The target is a HicB family protein from Adineta steineri, or possibly one domain of it: MSFLNNRDISKISLKDNKYHIPFIYNTDEDGYYYGCYRDRFFDIRGCVQGETPEELLKQCYESFTLCMEGQKQVPFNVNDLENVVIFDIIECKTEEEEDLASDMEKAGKGFEEIIEALNR

Our starting binder is a nanobody: QVQLVESGGGLVQAGGSLRLSCAASGYIRSIFSMGWYRQAPGKERELVAGIYRPFGYTYYADSVKGRFTISRDNAKNTVYLQMNSLKPEDTAVYYCAAEPRRGNGPIYWGQGTQVTVSS

Predicted starting complex, target first:
Amino acid sequence: MSFLNNRDISKISLKDNKYHIPFIYNTDEDGYYYGCYRDRFFDIRGCVQGETPEELLKQCYESFTLCMEGQKQVPFNVNDLENVVIFDIIECKTEEEEDLASDMEKAGKGFEEIIEALNR
Amino acid sequence: QVQLVESGGGLVQAGGSLRLSCAASGYIRSIFSMGWYRQAPGKERELVAGIYRPFGYTYYADSVKGRFTISRDNAKNTVYLQMNSLKPEDTAVYYCAAEPRRGNGPIYWGQGTQVTVSS
């Protein structure tokens, strides 16, 4: 069985020779970071948390690595993800913004559309 | 600070369905994910399904994929586990769990609800 049977790896889209994944995050009232990414091409998702932005981003790469290890065909060197994958960061400042961004992402809206909506 | 109350367990014939509910109360903003674990006699507690608070993203154990569906009612701070096509091997005590924000903080557990699937 192939987890990629609905996906043609030859159709993967790159920007500046890197694979871009939207990542939406917020902070709690104590300043702790949390967020989720969704990759539609591989149908992979992960939610992470951390005390610093560096830890949050490290957790994103660790989460994505684990998801890719479960795939039978991997178009990336999973030991070198920081050189091939970029998380495009969408910051939310309230739960209302988080809900809006989440609803838009679930409805198939792109990163730039979500950013524009959050700035209104 | 978070309390979890389960309901919906019971006895059902193989091939049947049940719907579990877990209502959260207290400081629910501290919750990062909610989900269900199960424990059969003599076995370790295992993940069944979960849902992240952000985005409502879901995840499932391989043994239940396609048969179980987790969902959330945000207004009621309640998660549901719809269990279809039940098998005798699904027999276990099902525990609602809430994983807090901040990494490895303590997991909040419900009291458990028995699900028994007869042949």

The site we will look at is built around target strands carrying I24, Y32 to R38 and R45 to Q49. Beside them lie a helix with E95, E98, D99, S102 and E105, and an acidic stretch, D28 to D30. Numbering runs sequentially along each chain, without an antibody scheme.

Every structure and binding effect here comes from computation, and none has been measured. Each round changes the template, meaning the best design so far. We begin with the starting nanobody, for which no reliable binding position is predicted.

In round one, with F to Y at position 55 and G to Y at position 56, affinity for the target will probably decrease. These substitutions add a hydroxyl and a whole new ring to CDR2. The binder has no settled placement before or after, so contacts cannot explain the decline, and we keep the template.

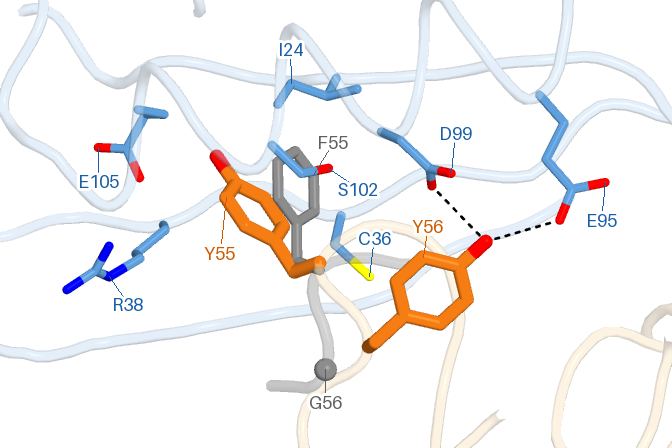
F to Y at 55 and G to Y at 56 near target I24, C36 and S102, with old side chains gray, new ones orange and target residues blue. These views use one predicted model apiece and draw its polar contacts as dashes; some don't hold up in repeat predictions, and the text doesn't count them.

Round two makes Y to M at position 52 and Y to Q at position 57, and the predicted grip on the target loosens. Two CDR2 rings give way to flexible chains. Again there is no trustworthy interface to interpret, and neither substitution stays.

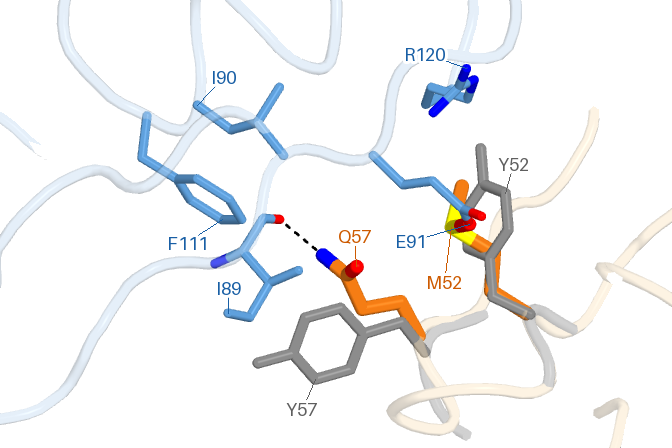
Y to M at 52 and Y to Q at 57, with the old binder laid onto the new pose, near target I89, I90 and F111.

Round three pairs F to P at position 55 with G to I at position 103, and predicted affinity is lower than the template's. Both restrict the backbone, in CDR2 and CDR3 respectively, but the binder's placement remains uncertain and we set the pair aside.

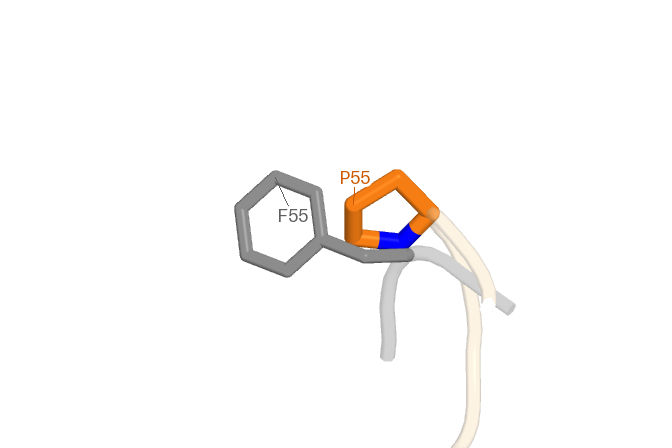
F to P at 55, with the old binder laid onto the new pose and no target residue near enough to draw.

In round four, given F to M at position 55, predicted binding rises sharply. Where the phenylalanine design had no defined interface, M55 now rests against target I24, C36, E98 and S102, and its backbone hydrogen-bonds to target K106. Methionine is hydrophobic, slender and flexible, so it plausibly fits between strand and helix where a rigid ring cannot. This becomes the template.

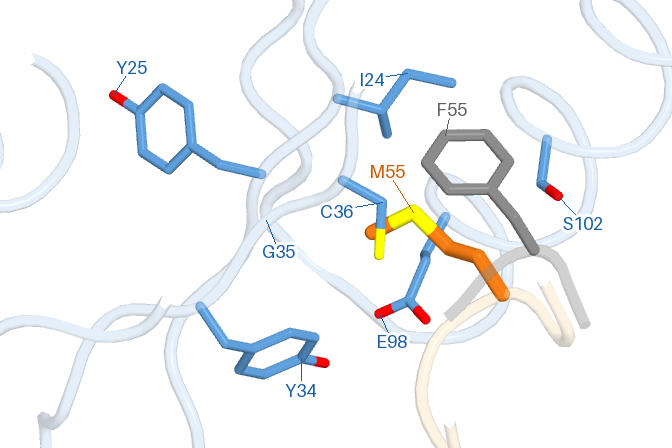
F to M at 55, with target I24, C36, E98 and S102.

Round five's variant, with S to T at position 30 and M to L at position 55, is predicted to perform far worse than the template. Binder S30, in CDR1, had no consistent partner, while M55 sat between strand and helix. Now the whole placement becomes unreliable. Both new side chains are branched, but we cannot tell from this pair which is responsible. The template stands.

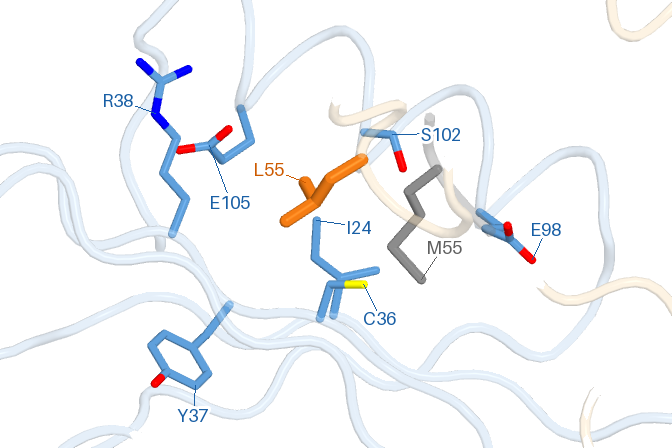
M to L at 55, with target I24, C36, Y37 and S102.

Round six gives us a binder carrying Y to L at position 57 and R to A at position 101, which outperforms the template in modelled binding. Binder Y57 lay against target C36, Y37 and K106 and hydrogen-bonded to E105; L57 lies across target C36, R38, R45 and C47. In CDR3, R101 gives up salt bridges to target D28 and D30, while A101 nestles against target D28, Y32 and Y34, with a backbone hydrogen bond to Q49.

The whole binder shifts. Its Y27, R29 and F32 gain contact with target E29, E95 and Y34 respectively, while M55 loses target E98, S102 and K106. Smaller nonpolar side chains may allow a closer fit to the strands, though the credit belongs to the pair. We carry both forward.

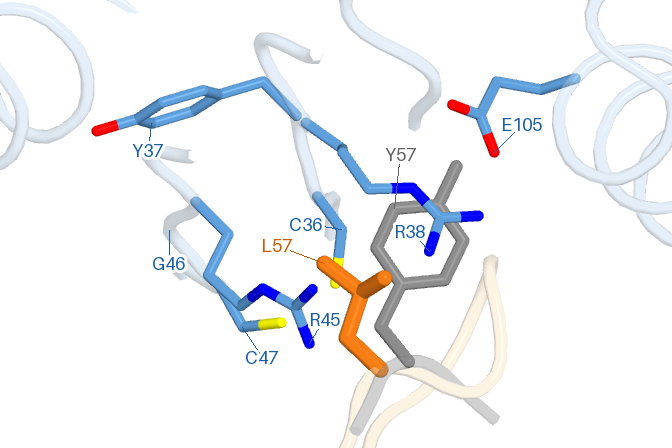
Y to L at 57, with target C36, R38, R45 and C47.

In round seven, with Y to F at position 59, affinity will probably decrease steeply. This CDR2 tyrosine had no lasting target contact, and phenylalanine only grazes target R45. Binder Y52, R53 and M55 gain contacts, but R29, F32 and L57 lose target E95, V48 and C47 respectively. The hydroxyl may support the loop's shape, though the contacts do not establish that. We keep tyrosine.

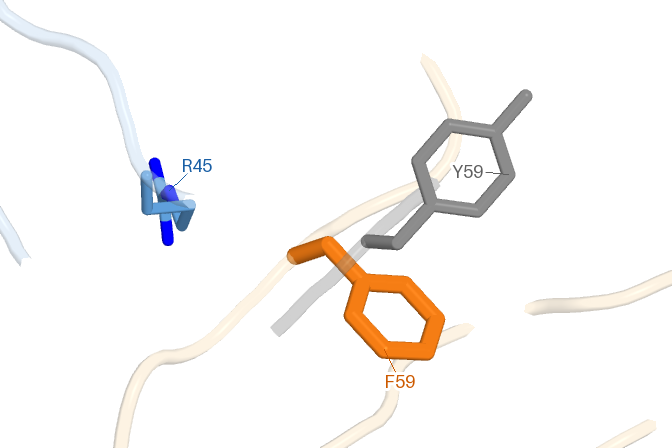
Y to F at 59, with target R45.

Round eight makes Y to R at position 52 and R to L at position 102, and the modelled grip loosens greatly. Binder residue 52 still touches target C47, and residue 102 still touches target Y32, but leucine cannot make arginine's hydrogen bond there. Binder F32 also leaves target V48 and Q49, and R29 leaves E95. The missing bond or a charge beside C47 could be the cost, and both are dropped.

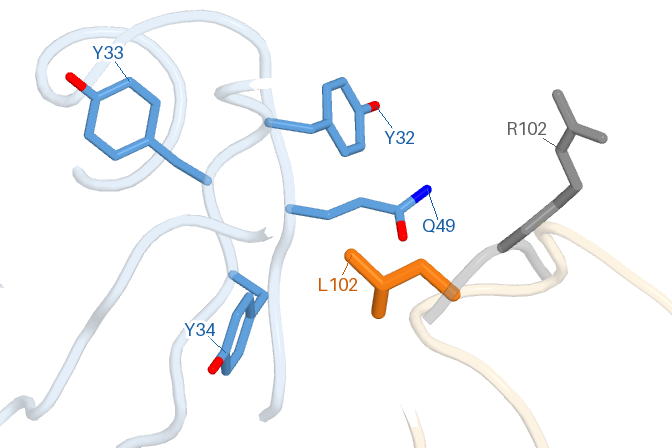
R to L at 102, with the old binder laid onto the new pose, near target Y32, Y34 and Q49.

Round nine combines S to K at position 30 with Y to L at position 52, and predicted affinity is much lower. Binder S30 brushed target D28 and Y52 leaned on target C47. Lysine might seem suited to that acidic stretch, yet this variant has no dependable placement, and the template is unchanged.

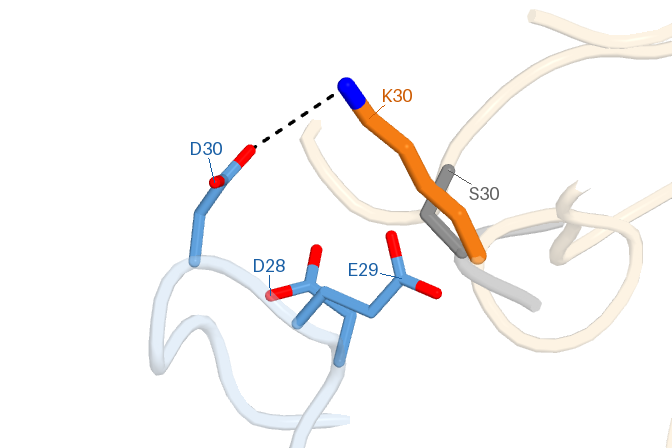
S to K at 30, with target D28, E29 and D30.

In round ten, given Y to F at position 52 and A to G at position 101, predicted binding drops heavily. We remove a hydroxyl from the ring beside target C47, and the methyl group beside target D28, Y32 and Y34. The model can no longer place the binder with confidence. Glycine may leave a gap and loosen CDR3, but the hydroxyl could matter too. Neither is kept.

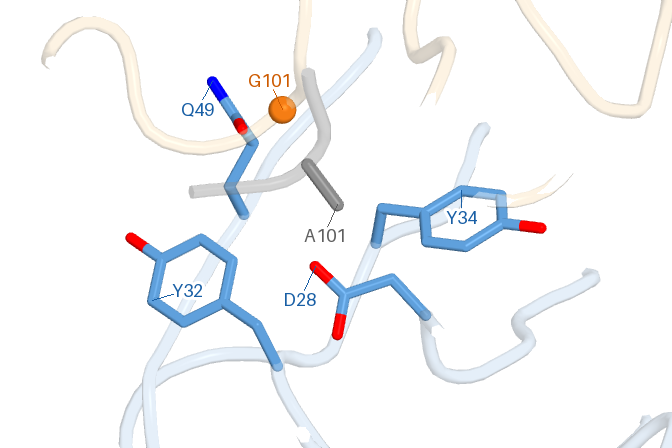
A to G at 101, with target D28, Y32, Y34 and Q49.

Round eleven's variant, with only S to T at position 30, is predicted to perform far worse than the template. Serine merely skims target D28, yet one added methyl group leaves no reliable interface. The contacts do not explain this; perhaps CDR1 needs a small, unbranched residue here. Serine stays. Notice that this substitution was also in round five, so that result cannot be pinned on leucine.

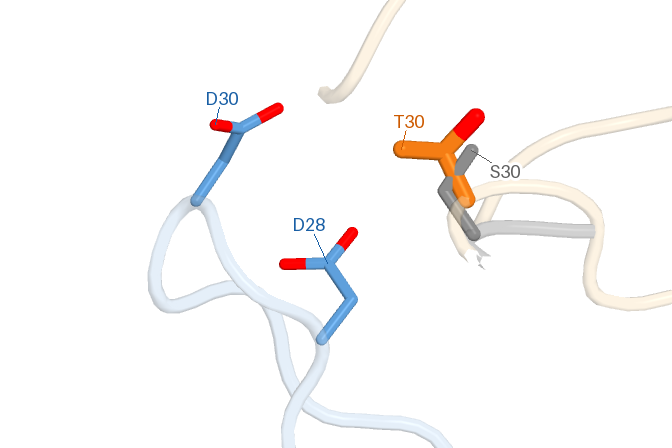
S to T at 30, with the variant laid onto the earlier pose, near target D28 and D30.

Round twelve brings a binder carrying P to T at position 54 and G to K at position 103, which outperforms the template in predicted binding. T54 keeps proline's contacts with target I24, G35 and C36. It gives up target Y34 and a backbone bond to S102, and now hydrogen-bonds to E98 through both backbone and side chain. Threonine offers hydrogen-bond donors that proline lacks.

Meanwhile, where G103 hardly reached target Q49, K103 lies along it and forms a salt bridge with target E55. Binder R53 settles against target E95 and E98 and Y52 gains C36, although R53 loses its bond to target Y34 and A101 loses target Y32. Either substitution could be helping by complementing an acidic residue, and both enter the template.

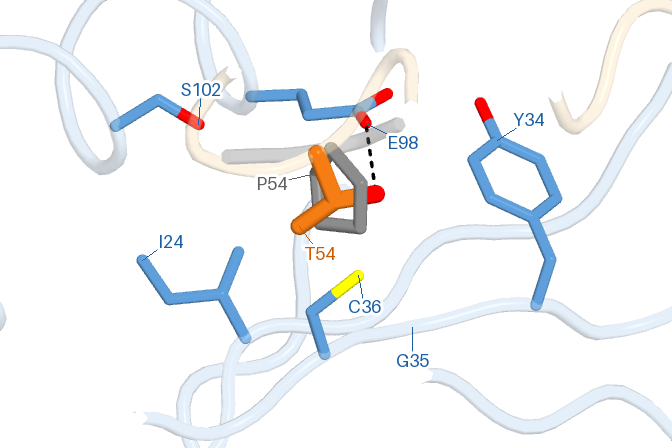
P to T at 54, with target I24, G35, C36 and E98.

In round thirteen, with S to I at position 30 and P to A at position 100, affinity will probably decrease markedly. Binder I30 loses serine's light touch on target D28. P100 made a backbone hydrogen bond to target Q49, which A100 only grazes, and neighboring A101 leaves target D28. Proline may hold CDR3 in shape, but position 30 is already known to be sensitive. We discard both.

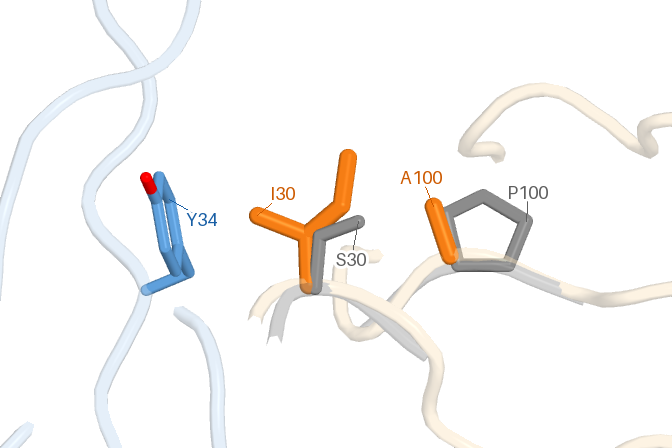
P to A at 100 and S to I at 30, with the old binder laid onto the new pose, near target Y34.

Round fourteen makes Y to K at position 27 and R to V at position 102, and the predicted grip loosens severely. Binder Y27 lay against target E29 and D30, hydrogen-bonding to D30, and R102 both touched and hydrogen-bonded to target Y32. The binder moves, and neither replacement finds a stable partner. Losing these CDR1 and CDR3 supports together probably unseats it, so the template stays.

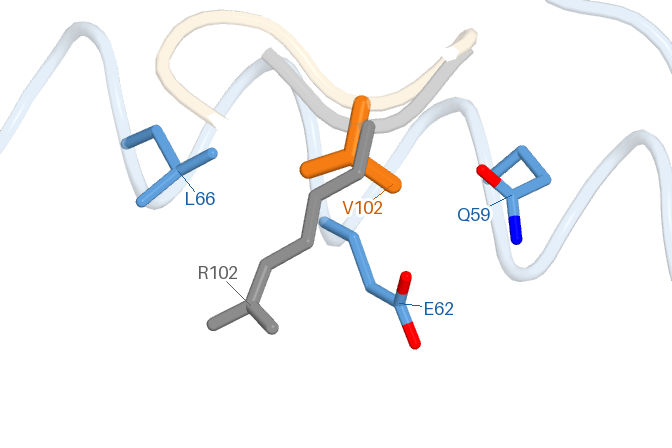
R to V at 102, with the old binder laid onto the new pose, near target Q59, E62 and L66.

Round fifteen makes L to D at position 57, and predicted affinity is lower. Aspartate forms a salt bridge with target R38 and still touches R45, but loses leucine's contact with C36 and C47, while binder T54 gains contact with target E98. Covering the cysteines with a nonpolar group seems worth more than the charge pair. We keep leucine.

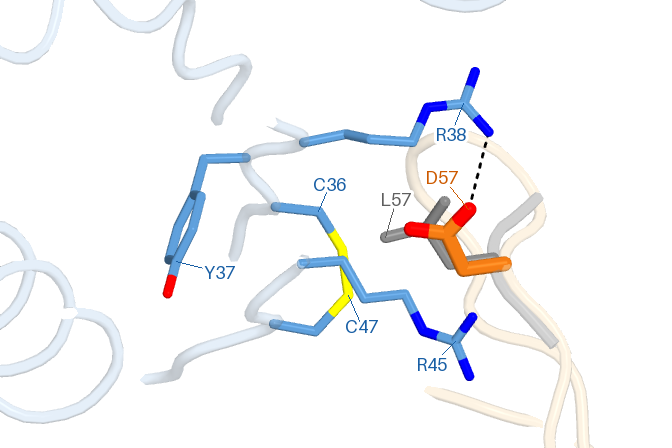
L to D at 57, with target C36, R38, R45 and C47.

In round sixteen, given M to Q at position 55, predicted binding drops sharply. In this template M55 touches target I24, C36, Y37 and E105, with a backbone hydrogen bond to S102. Glutamine has similar reach, yet the binder loses its defined position. A polar amide is probably a poor match for this largely nonpolar spot, and methionine stays.

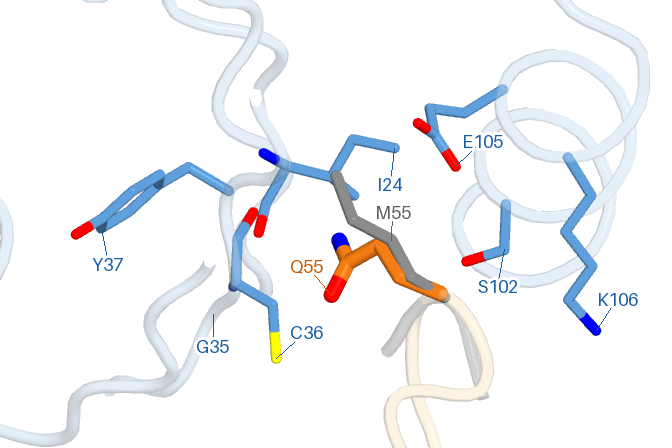
M to Q at 55, with the variant laid onto the earlier pose, near target I24, C36 and Y37.

Round seventeen's variant, with F to Y at position 32 and T to D at position 54, is predicted to perform far worse than the template. Binder F32 sat against target Y34, C47, V48 and Q49, and T54 bonded to target E98. No credible placement survives. A hydroxyl may crowd the first spot, or aspartate may repel E98; we cannot separate them, and keep neither.

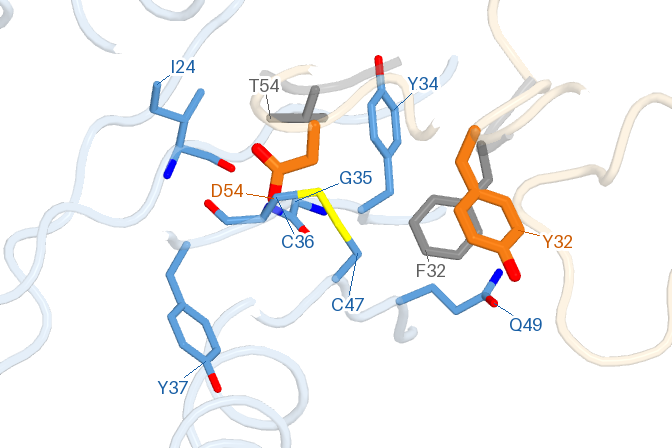
F to Y at 32 and T to D at 54, with the variant laid onto the earlier pose, near target I24, Y34, C36 and C47.

The best design overall is therefore the one from round twelve, carrying T54, M55, L57, A101 and K103. It has a confidently modelled interface and is predicted to bind far better than the start.

Here is its sequence: QVQLVESGGGLVQAGGSLRLSCAASGYIRSIFSMGWYRQAPGKERELVAGIYRTMGLTYYADSVKGRFTISRDNAKNTVYLQMNSLKPEDTAVYYCAAEPARKNGPIYWGQGTQVTVSS

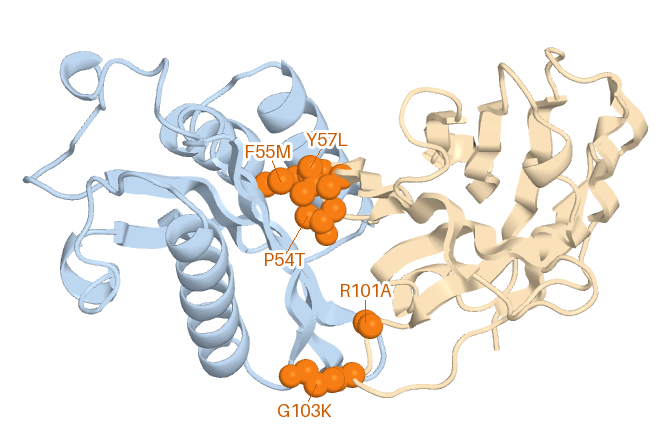
The whole final complex, with the target pale blue, the binder pale orange and side chains that differ from the start as orange spheres.

So what does this target want? The predictions favor nonpolar cover for its strands: a flexible methionine at binder position 55 against target I24 and C36, leucine at 57 across C36 and C47, and rings at 32 and 52 beside C47. Positions 55 and 57 have the most direct evidence, since each was changed on its own.

Around that core, they favor hydrogen-bond donors and positive charges facing the target's acids. Binder T54 meets target E98, R53 meets E95, E98 and D99, K103 meets E55, and Y27 meets D30. Binder R29 adds hydrogen bonds around target N26, T27 and K93. In CDR3, the preferred arrangement has P100 and a small A101 presenting their backbone to target Q49, with R102 bonding to target Y32. These preferences rest on paired substitutions or on modelled contacts alone.

The predictions argue against phenylalanine or glutamine at binder position 55, and against trading nonpolar contact at 57 for a salt bridge. They also favor leaving binder S30 and Y59 as they are: both make little or no contact with the target, yet even a conservative substitution at either is predicted to cost a great deal of binding.